# Sequence variants of a minibinder against a ChsH2 OB-fold protein

The target is a ChsH2 C-terminal OB-fold domain-containing protein from Pseudomonadota.

Target sequence: MSEIGKEKEFREAMAAGKWRIQKSPSTDAYVYYPREIAPGTGADDLEWVEPSGLGTIYTYTVVNRRAEQGGPYNVIMVDLDEGPRMMSRLEGVENDAIEIGARVKARLSEIGGQPAVVFDLATGA

Starting binder sequence: SNLNSRYVLRMKAGDKTYTVTVKRKNKTKWYVRIERDGEFDEFNGHVKDEKTDEEDFVEFAIVDSKDVIEQKLGGPSDFIVSVKKQ

The two are predicted to dock like this:
């Protein structure tokens, strides 16, 4: 299956080291998953914007894996300050020390060898 | 809260179908088991309190399960997902 439209633009930007999400100027609402038409409102004025990168951990899981497969890892759901919720990883924190409600900051990295946004604990808040 | 809530999901990526069981454990935890052909992965999810709707934690389980399955497949996939409450 080939990528087309907004998803292709998103992936090309990520490959070039740019993480962007969409915003509807007319409704002031942000959309995380790349789309032509805003869900709910039907707005067709979506524009790419660079998000703040700030968010709050909403939920997390710890997936156990054998050491030869890379060992245990976390999966977090982050509420971005802009409004959308996204899945990612928390880095720099022991998996048993993750706290729901923690403030985090996005950073471009890789997950599973693919370009992806991960999060660190926000400092200096 | 309903501690008996249980969902079974079918998550299909290409010709591979995973059975995903999602079960509420208590006010702040839910359990997920992903299985195919005798192999499985499992994890617990953590939520703030009992006010999280069942649909919300089922949606979170779908997102987490996609991540786990994509790691097994070596990259992103398109999924067909069905949800059945037990």
């Amino acid at each position: 299956m080939s990528e087309i439209g907004k998803e292709k633009e998103f992936r090309e930007a990520m490959a070039a080291g740019k993480w962007r999400i969409q915003k509807s100027p007319s409704t002031d609402a942000y959309v995380y998953y790349p789309r032509e038409i805003a869900p709910g409102t039907g707005a067709d004025d979506l524009e790419w914007v660079e998000p703040s990168g700030l968010g709050t951990i909403y939920t997390y899981t710890v997936v156990n894996r054998r050491a030869e497969q890379g060992g245990p890892y976390n999966v977090i759901m982050v509420d971005l300050d802009e409004g959308p919720r996204m899945m990612s990883r928390l880095e720099g924190v022991e998996n048993d020390a993750i706290e729901i409600g923690a403030r985090v900051k996005a950073r471009l990295s890789e997950i599973g060898g693919q370009p992806a946004v991960v999060f660190d604990l926000a400092t200096g808040a | 809260s309903n501690l008996n809530s249980r969902y079974v999901l079918r998550m299909k990526a290409g010709d591979k179908t995973y059975t995903v069981t999602v079960k509420r454990k208590n006010k702040t935890k839910w359990y997920v088991r992903i299985e195919r052909d005798g192999e499985f992965d499992e994890f617990n999810g953590h939520v703030k309190d009992e006010k999280t709707d069942e649909e919300d934690f089922v949606e979170f389980a779908i997102v987490d399960s996609k991540d786990v399955i994509e790691q097994k497949l070596g990259g992103p996939s398109d999924f067909i997902v069905s949800v059945k409450k037990q």

Every structure and binding outcome here comes from a computed prediction of the interface, not from measurement.

## Q71V

With the starting binder as the parent sequence, Q71V is predicted to weaken binding greatly. Gln71, on the binder's helix, hydrogen bonds to target Arg65 and Tyr73 and rests against the tyrosine. Valine is shorter, forms no side-chain hydrogen bonds and suits a helix less well, any of which may explain why the variant cannot be placed reliably on the target.

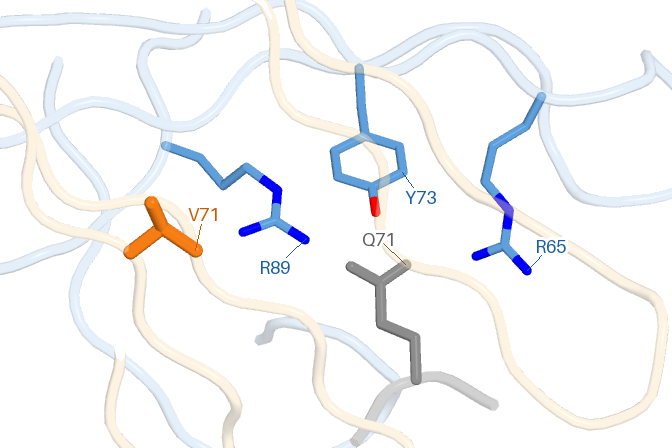
Q71V near target Arg65, Tyr73 and Arg89, with the old side chain in gray, the new one in orange and target residues in blue. In every panel, a dashed line is a polar contact in that particular model; a bond that most other predictions lack is treated as absent in the text.

## V47I/F60V/Q71L

The V47I/F60V/Q71L design is far less likely to bind, by the model. In the parent sequence, loop residue Val47 grazes target Thr59 and Ile100, while helix residue Phe60 lies against target Tyr58, Thr59 and Met77. The variant has no dependable bound structure. Losing either the Phe60 ring or the Gln71 amide could be responsible, but the changes cannot be separated.

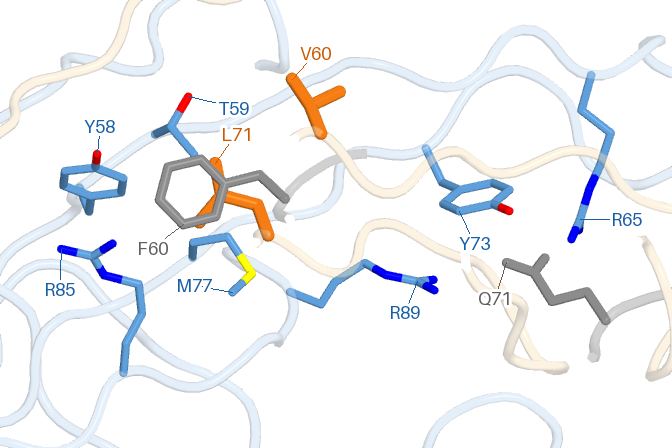
F60V and Q71L, shown with target Tyr58, Thr59, Arg65, Tyr73 and Met77.

## P76Q

P76Q leaves predicted binding about the same. Pro76 sits in a binder loop without persistent target contact. The glutamine just reaches target Tyr33, while binder Gln71 no longer rests on target Tyr73. Neither difference appears to matter much, and the parent sequence is kept.

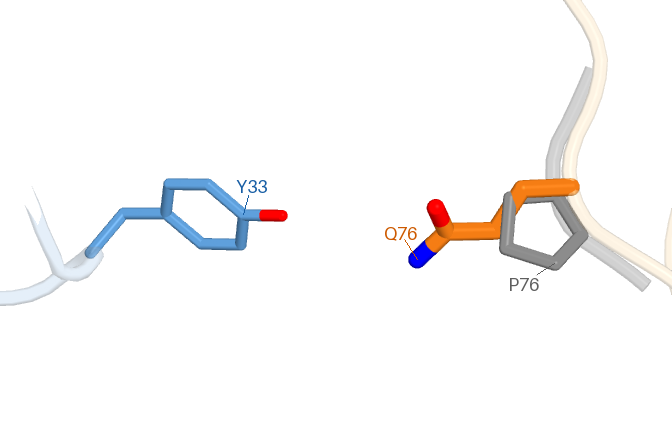
P76Q beside target Tyr33.

## E42P/F43V/F60Y

Together, E42P/F43V/F60Y are predicted to impair binding severely. On the binder's fourth strand, Glu42 originally brushes target Asn64, and Phe43 covers target Thr61 and Val63. No reliable complex emerges for the variant. Proline may disturb the strand, valine offers less surface than phenylalanine, and tyrosine adds a hydroxyl to the ring facing target Met77, so there are several plausible causes.

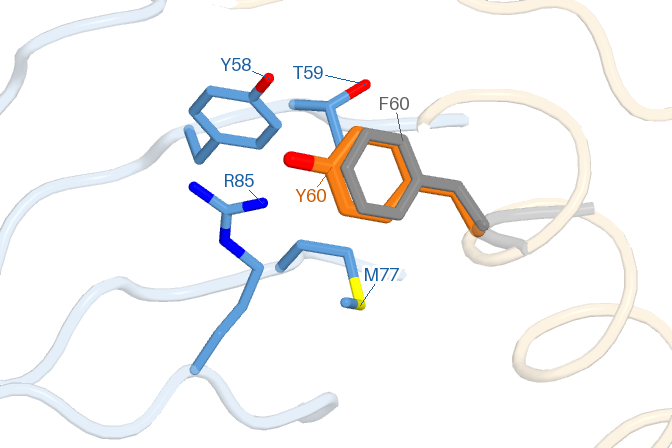
The F60Y change of E42P/F43V/F60Y, with target Tyr58, Thr59, Met77 and Arg85.

## T52Y/F60Y/Q71S

The design carrying T52Y/F60Y/Q71S is predicted to bind much more weakly. Binder Thr52, in a loop, has only marginal contact with target Tyr58, but the other changes alter established helix contacts. Serine is probably too short to replace the hydrogen bonds of binder Gln71. The variant's placement is uncertain, and no single change can be blamed.

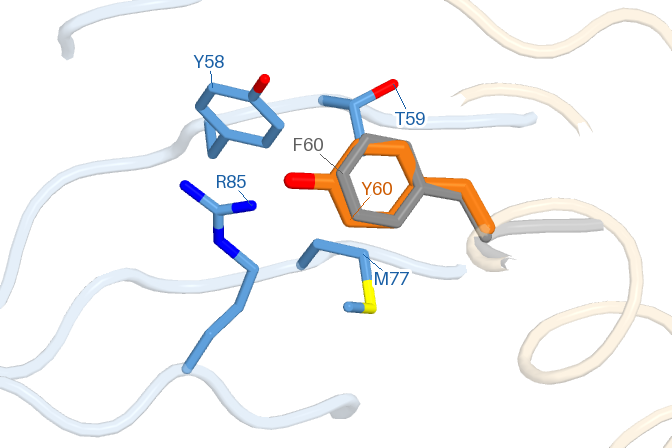
The F60Y change of T52Y/F60Y/Q71S, with target Tyr58, Thr59, Met77 and Arg85.

## K48V/V68Y/P76E

With K48V/V68Y/P76E, the binder is about as likely to bind as before, by the model. Its loop residue Lys48 skims target Ile100, whereas Val48 settles against target Tyr60. On the helix, Tyr68 loses the contact that Val68 makes with target Val63, and binder position 76 stays clear of the interface. The binder also sits differently on the target, which obscures the individual effects. None of these changes is carried forward.

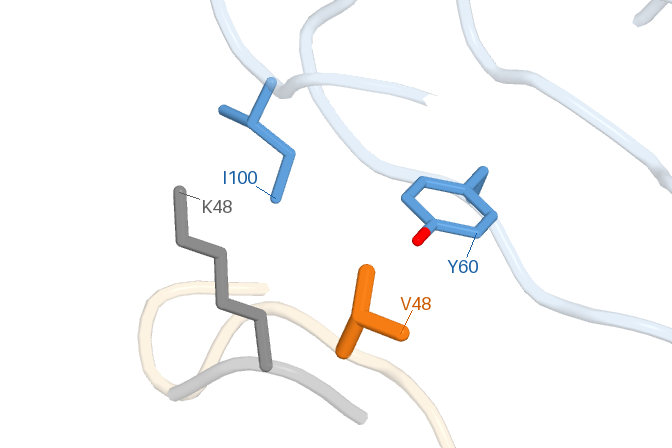
K48V with target Tyr60 and Ile100.

## P76E

On its own, P76E has no appreciable effect on predicted binding. Neither proline nor glutamate holds a contact with the target from this loop. As with glutamine, the tolerance probably reflects a position outside the main interface, and the binder keeps Pro76.

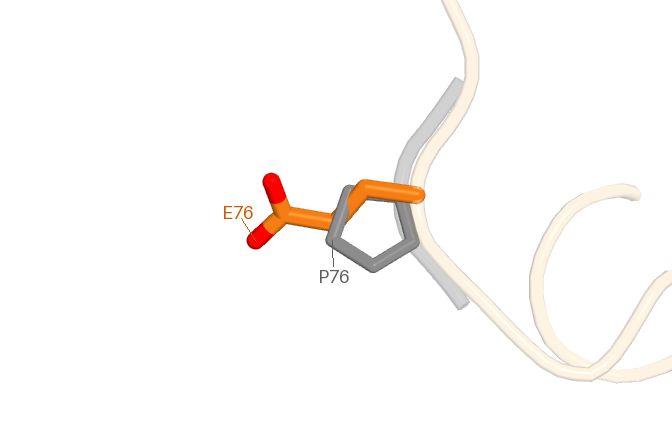
P76E, with no target residue near enough to be drawn.

## D67G

D67G is predicted to weaken binding. Asp67, on the binder's helix, lies against target Met87 and forms a salt bridge with target Arg89. Glycine has no side chain for either interaction and tends to destabilize helices. Both effects could contribute, although the variant yields no trustworthy bound structure in which to check them.

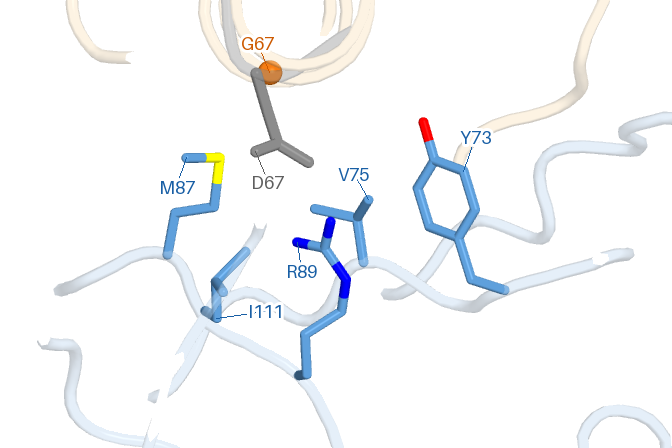
D67G among target Tyr73, Val75, Met87 and Arg89.

## G45I

The G45I design is predicted to bind more tightly and becomes the parent sequence. Gly45, on the binder's fourth strand, lightly contacts target Tyr60 and Thr61, and isoleucine extends this only to a faint contact with target Thr59. The contacts alone explain little. A reasonable inference is that a β-branched residue steadies the strand where it pairs with the target's strand.

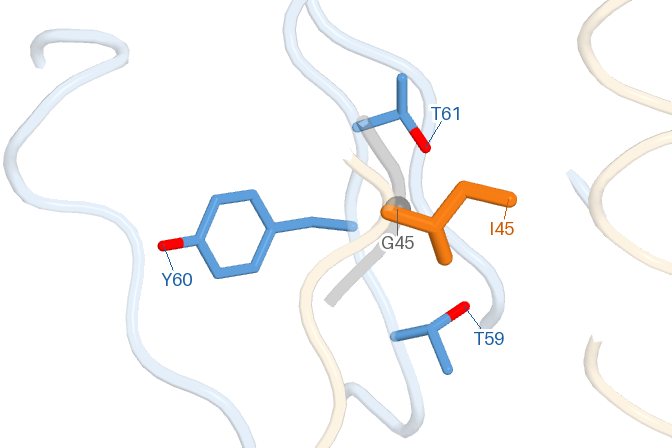
G45I opposite target Thr59, Tyr60 and Thr61.

## N44Y

Predicted binding is essentially unchanged by N44Y, which is not retained. Binder Asn44 grazes target Tyr60, Thr61 and Val62, and the larger tyrosine merely grazes the first two. Binder Gln71 also loses its hydrogen bond to target Arg65, suggesting that this particular bond is dispensable.

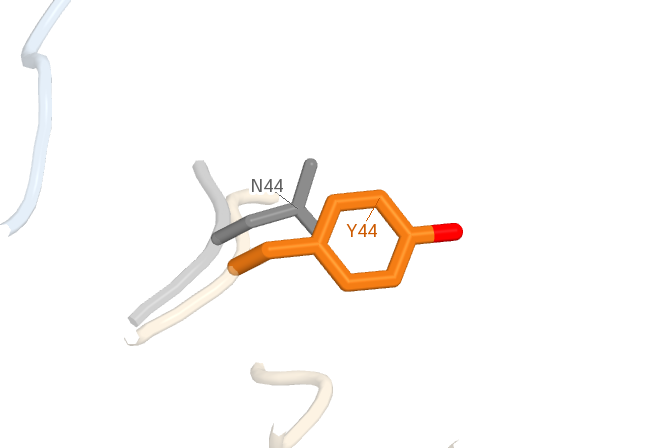
N44Y, with no target residue close enough to appear.

## K48I

K48I makes the binder far less likely to bind, by the model. Its Lys48 has only a glancing contact with target Ile100, yet the isoleucine variant cannot be positioned with confidence. The contacts do not explain so large an effect. Valine is tolerated here within K48V/V68Y/P76E, so a simple requirement for positive charge does not fit either.

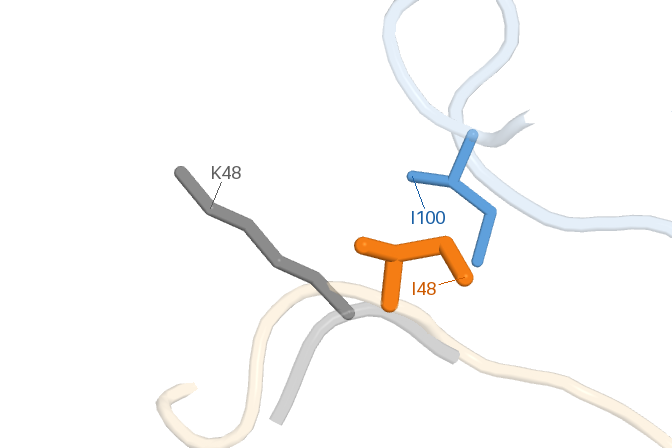
K48I beside target Ile100.

## F60W

F60W is predicted to impair binding sharply. Binder Phe60 contacts target Tyr58, Thr59 and Met77, of which tryptophan keeps only Tyr58. Further along the helix, Asp64 stops packing against target Thr61, and Asp67 trades a hydrogen bond to target Tyr73 for contact with target Met87. The larger ring probably fits poorly and shifts how the helix meets the target.

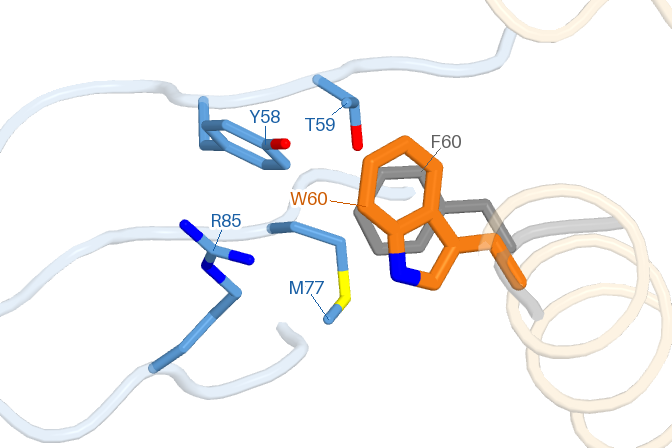
F60W with target Tyr58, Thr59, Met77 and Arg85.

## I45Q

The I45Q design is predicted to bind more weakly, so the binder keeps Ile45. Glutamine retains light contact with target Tyr60 and Thr61 but not with Thr59. Because that difference is small, isoleucine's advantage over both glutamine and glycine may lie in its nonpolar character and its preference for strands.

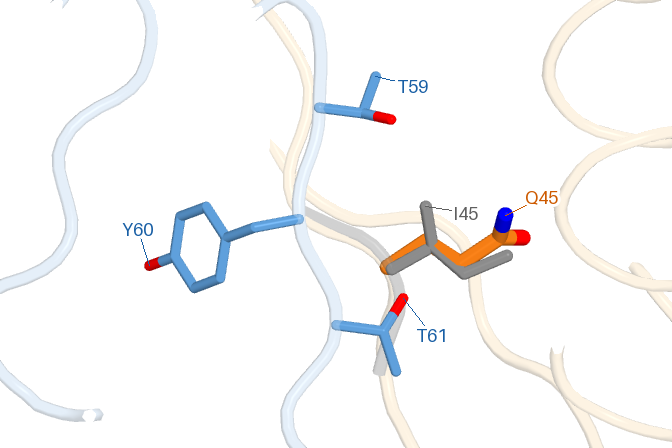
I45Q opposite target Thr59, Tyr60 and Thr61.

## D64V

D64V is predicted to strengthen binding greatly and joins G45I in the parent sequence. Asp64, on the binder's helix, touches and hydrogen bonds to target Thr61. Valine gives up the bond but packs against both Thr61 and target Val75. Burying a carboxylate is costly, so a compact hydrophobic side chain probably suits this patch better.

Elsewhere, binder Asn44 and His46 gain backbone hydrogen bonds to target Thr61 and Thr59, respectively, and binder Lys48 settles onto target Ile100. In exchange, binder Phe60 no longer packs against target Tyr58, binder Val68 leaves target Val63, and binder Gln71 loses its bond to target Arg65.

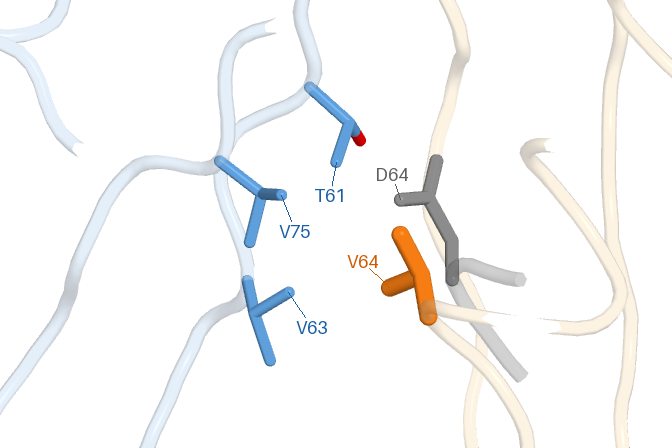
D64V facing target Thr61, Val63 and Val75.

## H46F

H46F is predicted neither to improve nor to impair binding appreciably, and His46 stays. At this binder strand position, both residues make backbone hydrogen bonds with target Thr59 and Tyr60 and lie against Tyr60. Only histidine's additional hydrogen bond to that tyrosine disappears. Backbone pairing and a ring to pack with therefore seem sufficient.

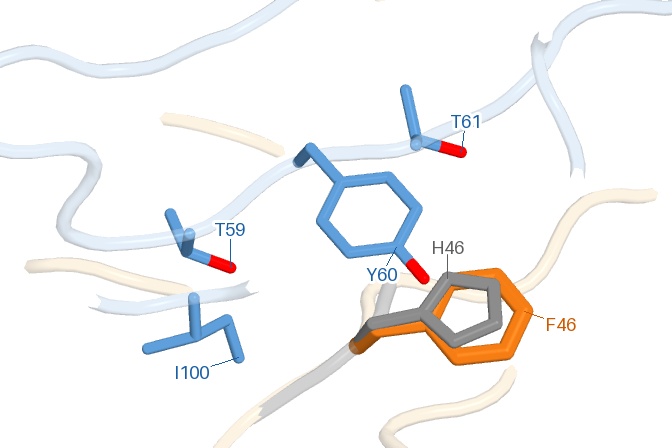
H46F with target Thr59, Tyr60, Thr61 and Ile100.

## F43W/I45P/V64A

Combining F43W/I45P/V64A is predicted to weaken binding greatly. Binder Trp43 keeps the contact with target Thr61 and adds a hydrogen bond, and Pro45 also presses on Thr61. Binder Ala64, however, loses target Val75 and scarcely reaches Thr61. The backbone bonds gained with D64V disappear, as does the contact of binder Phe57 with target Tyr58.

Renewed contacts from binder Asp67, Val68 and Gln71 to target Arg89, Val63 and Arg65, respectively, do not compensate. Proline may distort the strand pairing and alanine may underfill its site, but no change is isolated.

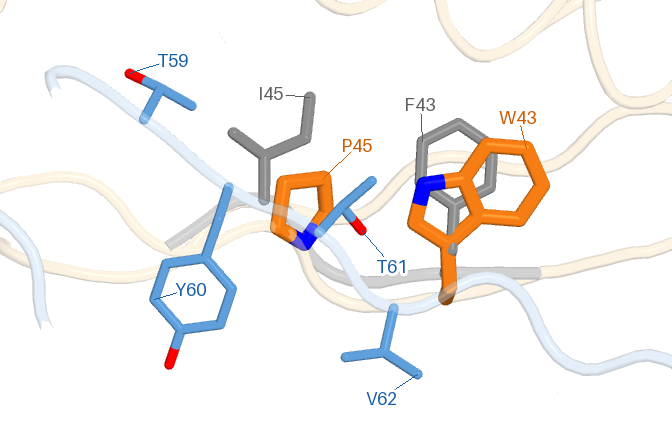
F43W and I45P alongside target Thr59, Tyr60, Thr61 and Val62.

## F57V/V63G/D67I

F57V/V63G/D67I is predicted to improve binding, and all three helix changes are carried forward. Binder Val57 gives up the contacts of Phe57 with target Tyr58 and Thr59, and Gly63 only skims target Met87, where binder Val63 had packed. Ile67 replaces the aspartate's hydrogen bond to target Tyr73 with nonpolar contact against Tyr73 and Val75.

Binder Val68 regains target Val63, while binder His46 loses its backbone bond to target Thr59 and Lys48 stops packing against target Ile100. Extended hydrophobic contact is a plausible cause of the gain, but the smaller residues at 57 and 63 might also let the helix seat better.

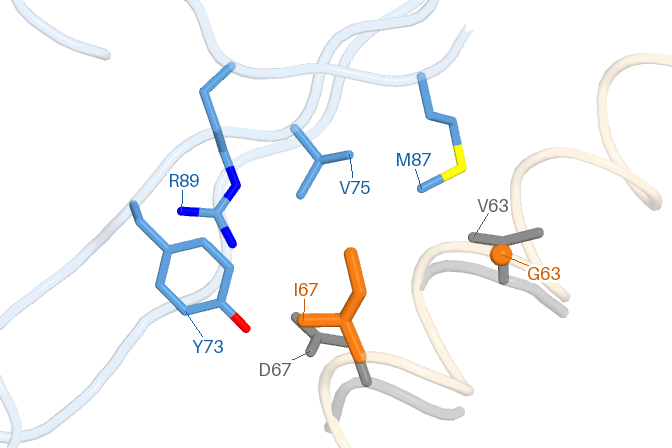
D67I and V63G with target Tyr73, Val75, Met87 and Arg89.

## G45I/F57V/V63G/D64V/D67I

The best design overall carries G45I/F57V/V63G/D64V/D67I. It is predicted to bind far more tightly than the starting binder, and its interface is modelled with confidence.

Final binder sequence: SNLNSRYVLRMKAGDKTYTVTVKRKNKTKWYVRIERDGEFDEFNIHVKDEKTDEEDVVEFAIGVSKIVIEQKLGGPSDFIVSVKKQ

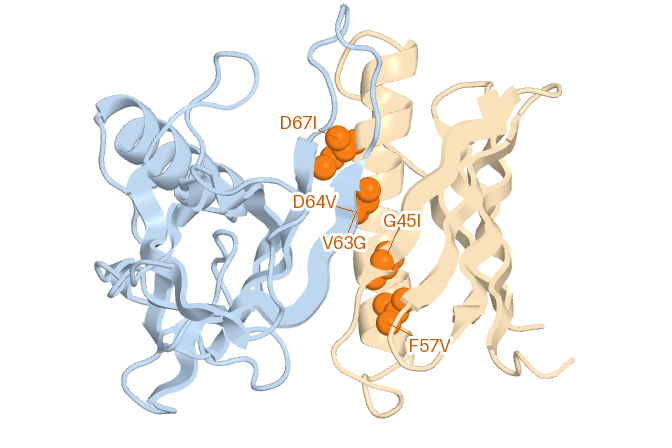
The whole final complex, with the target in pale blue, the binder in pale orange and side chains that differ from the start as orange spheres.

## What the target wants from a binder

The predictions favor a binder that lays a strand and a helix against the target's strands. On the binder strand, Asn44 and His46 make backbone hydrogen bonds with target Thr61 and Tyr60, respectively, and Phe43 covers Thr61. Position 46 accepts histidine or phenylalanine, while position 45 prefers isoleucine to glycine or glutamine.

On the helix, the predictions favor phenylalanine at 60, which in the final design nestles among target Thr59, Tyr60, Thr61, Val75, Ile76, Met77 and Met87. Aliphatic side chains at binder positions 64, 67 and 68 cover target Thr61, Val63, Tyr73 and Val75, with the clearest evidence for Val64. Polar residues flank this patch: binder Asp56 bonds to target Tyr58 and Arg85, and binder Gln71 hydrogen bonds to target Tyr73.

The predictions disfavor aspartate at binder position 64, glycine at 67, tryptophan at 60, valine at 71 and, for unclear reasons, isoleucine at 48. Other replacements of Phe60 or Gln71, replacements of Phe43 and prolines in the pairing strand also warrant caution, although they appear only in combined changes.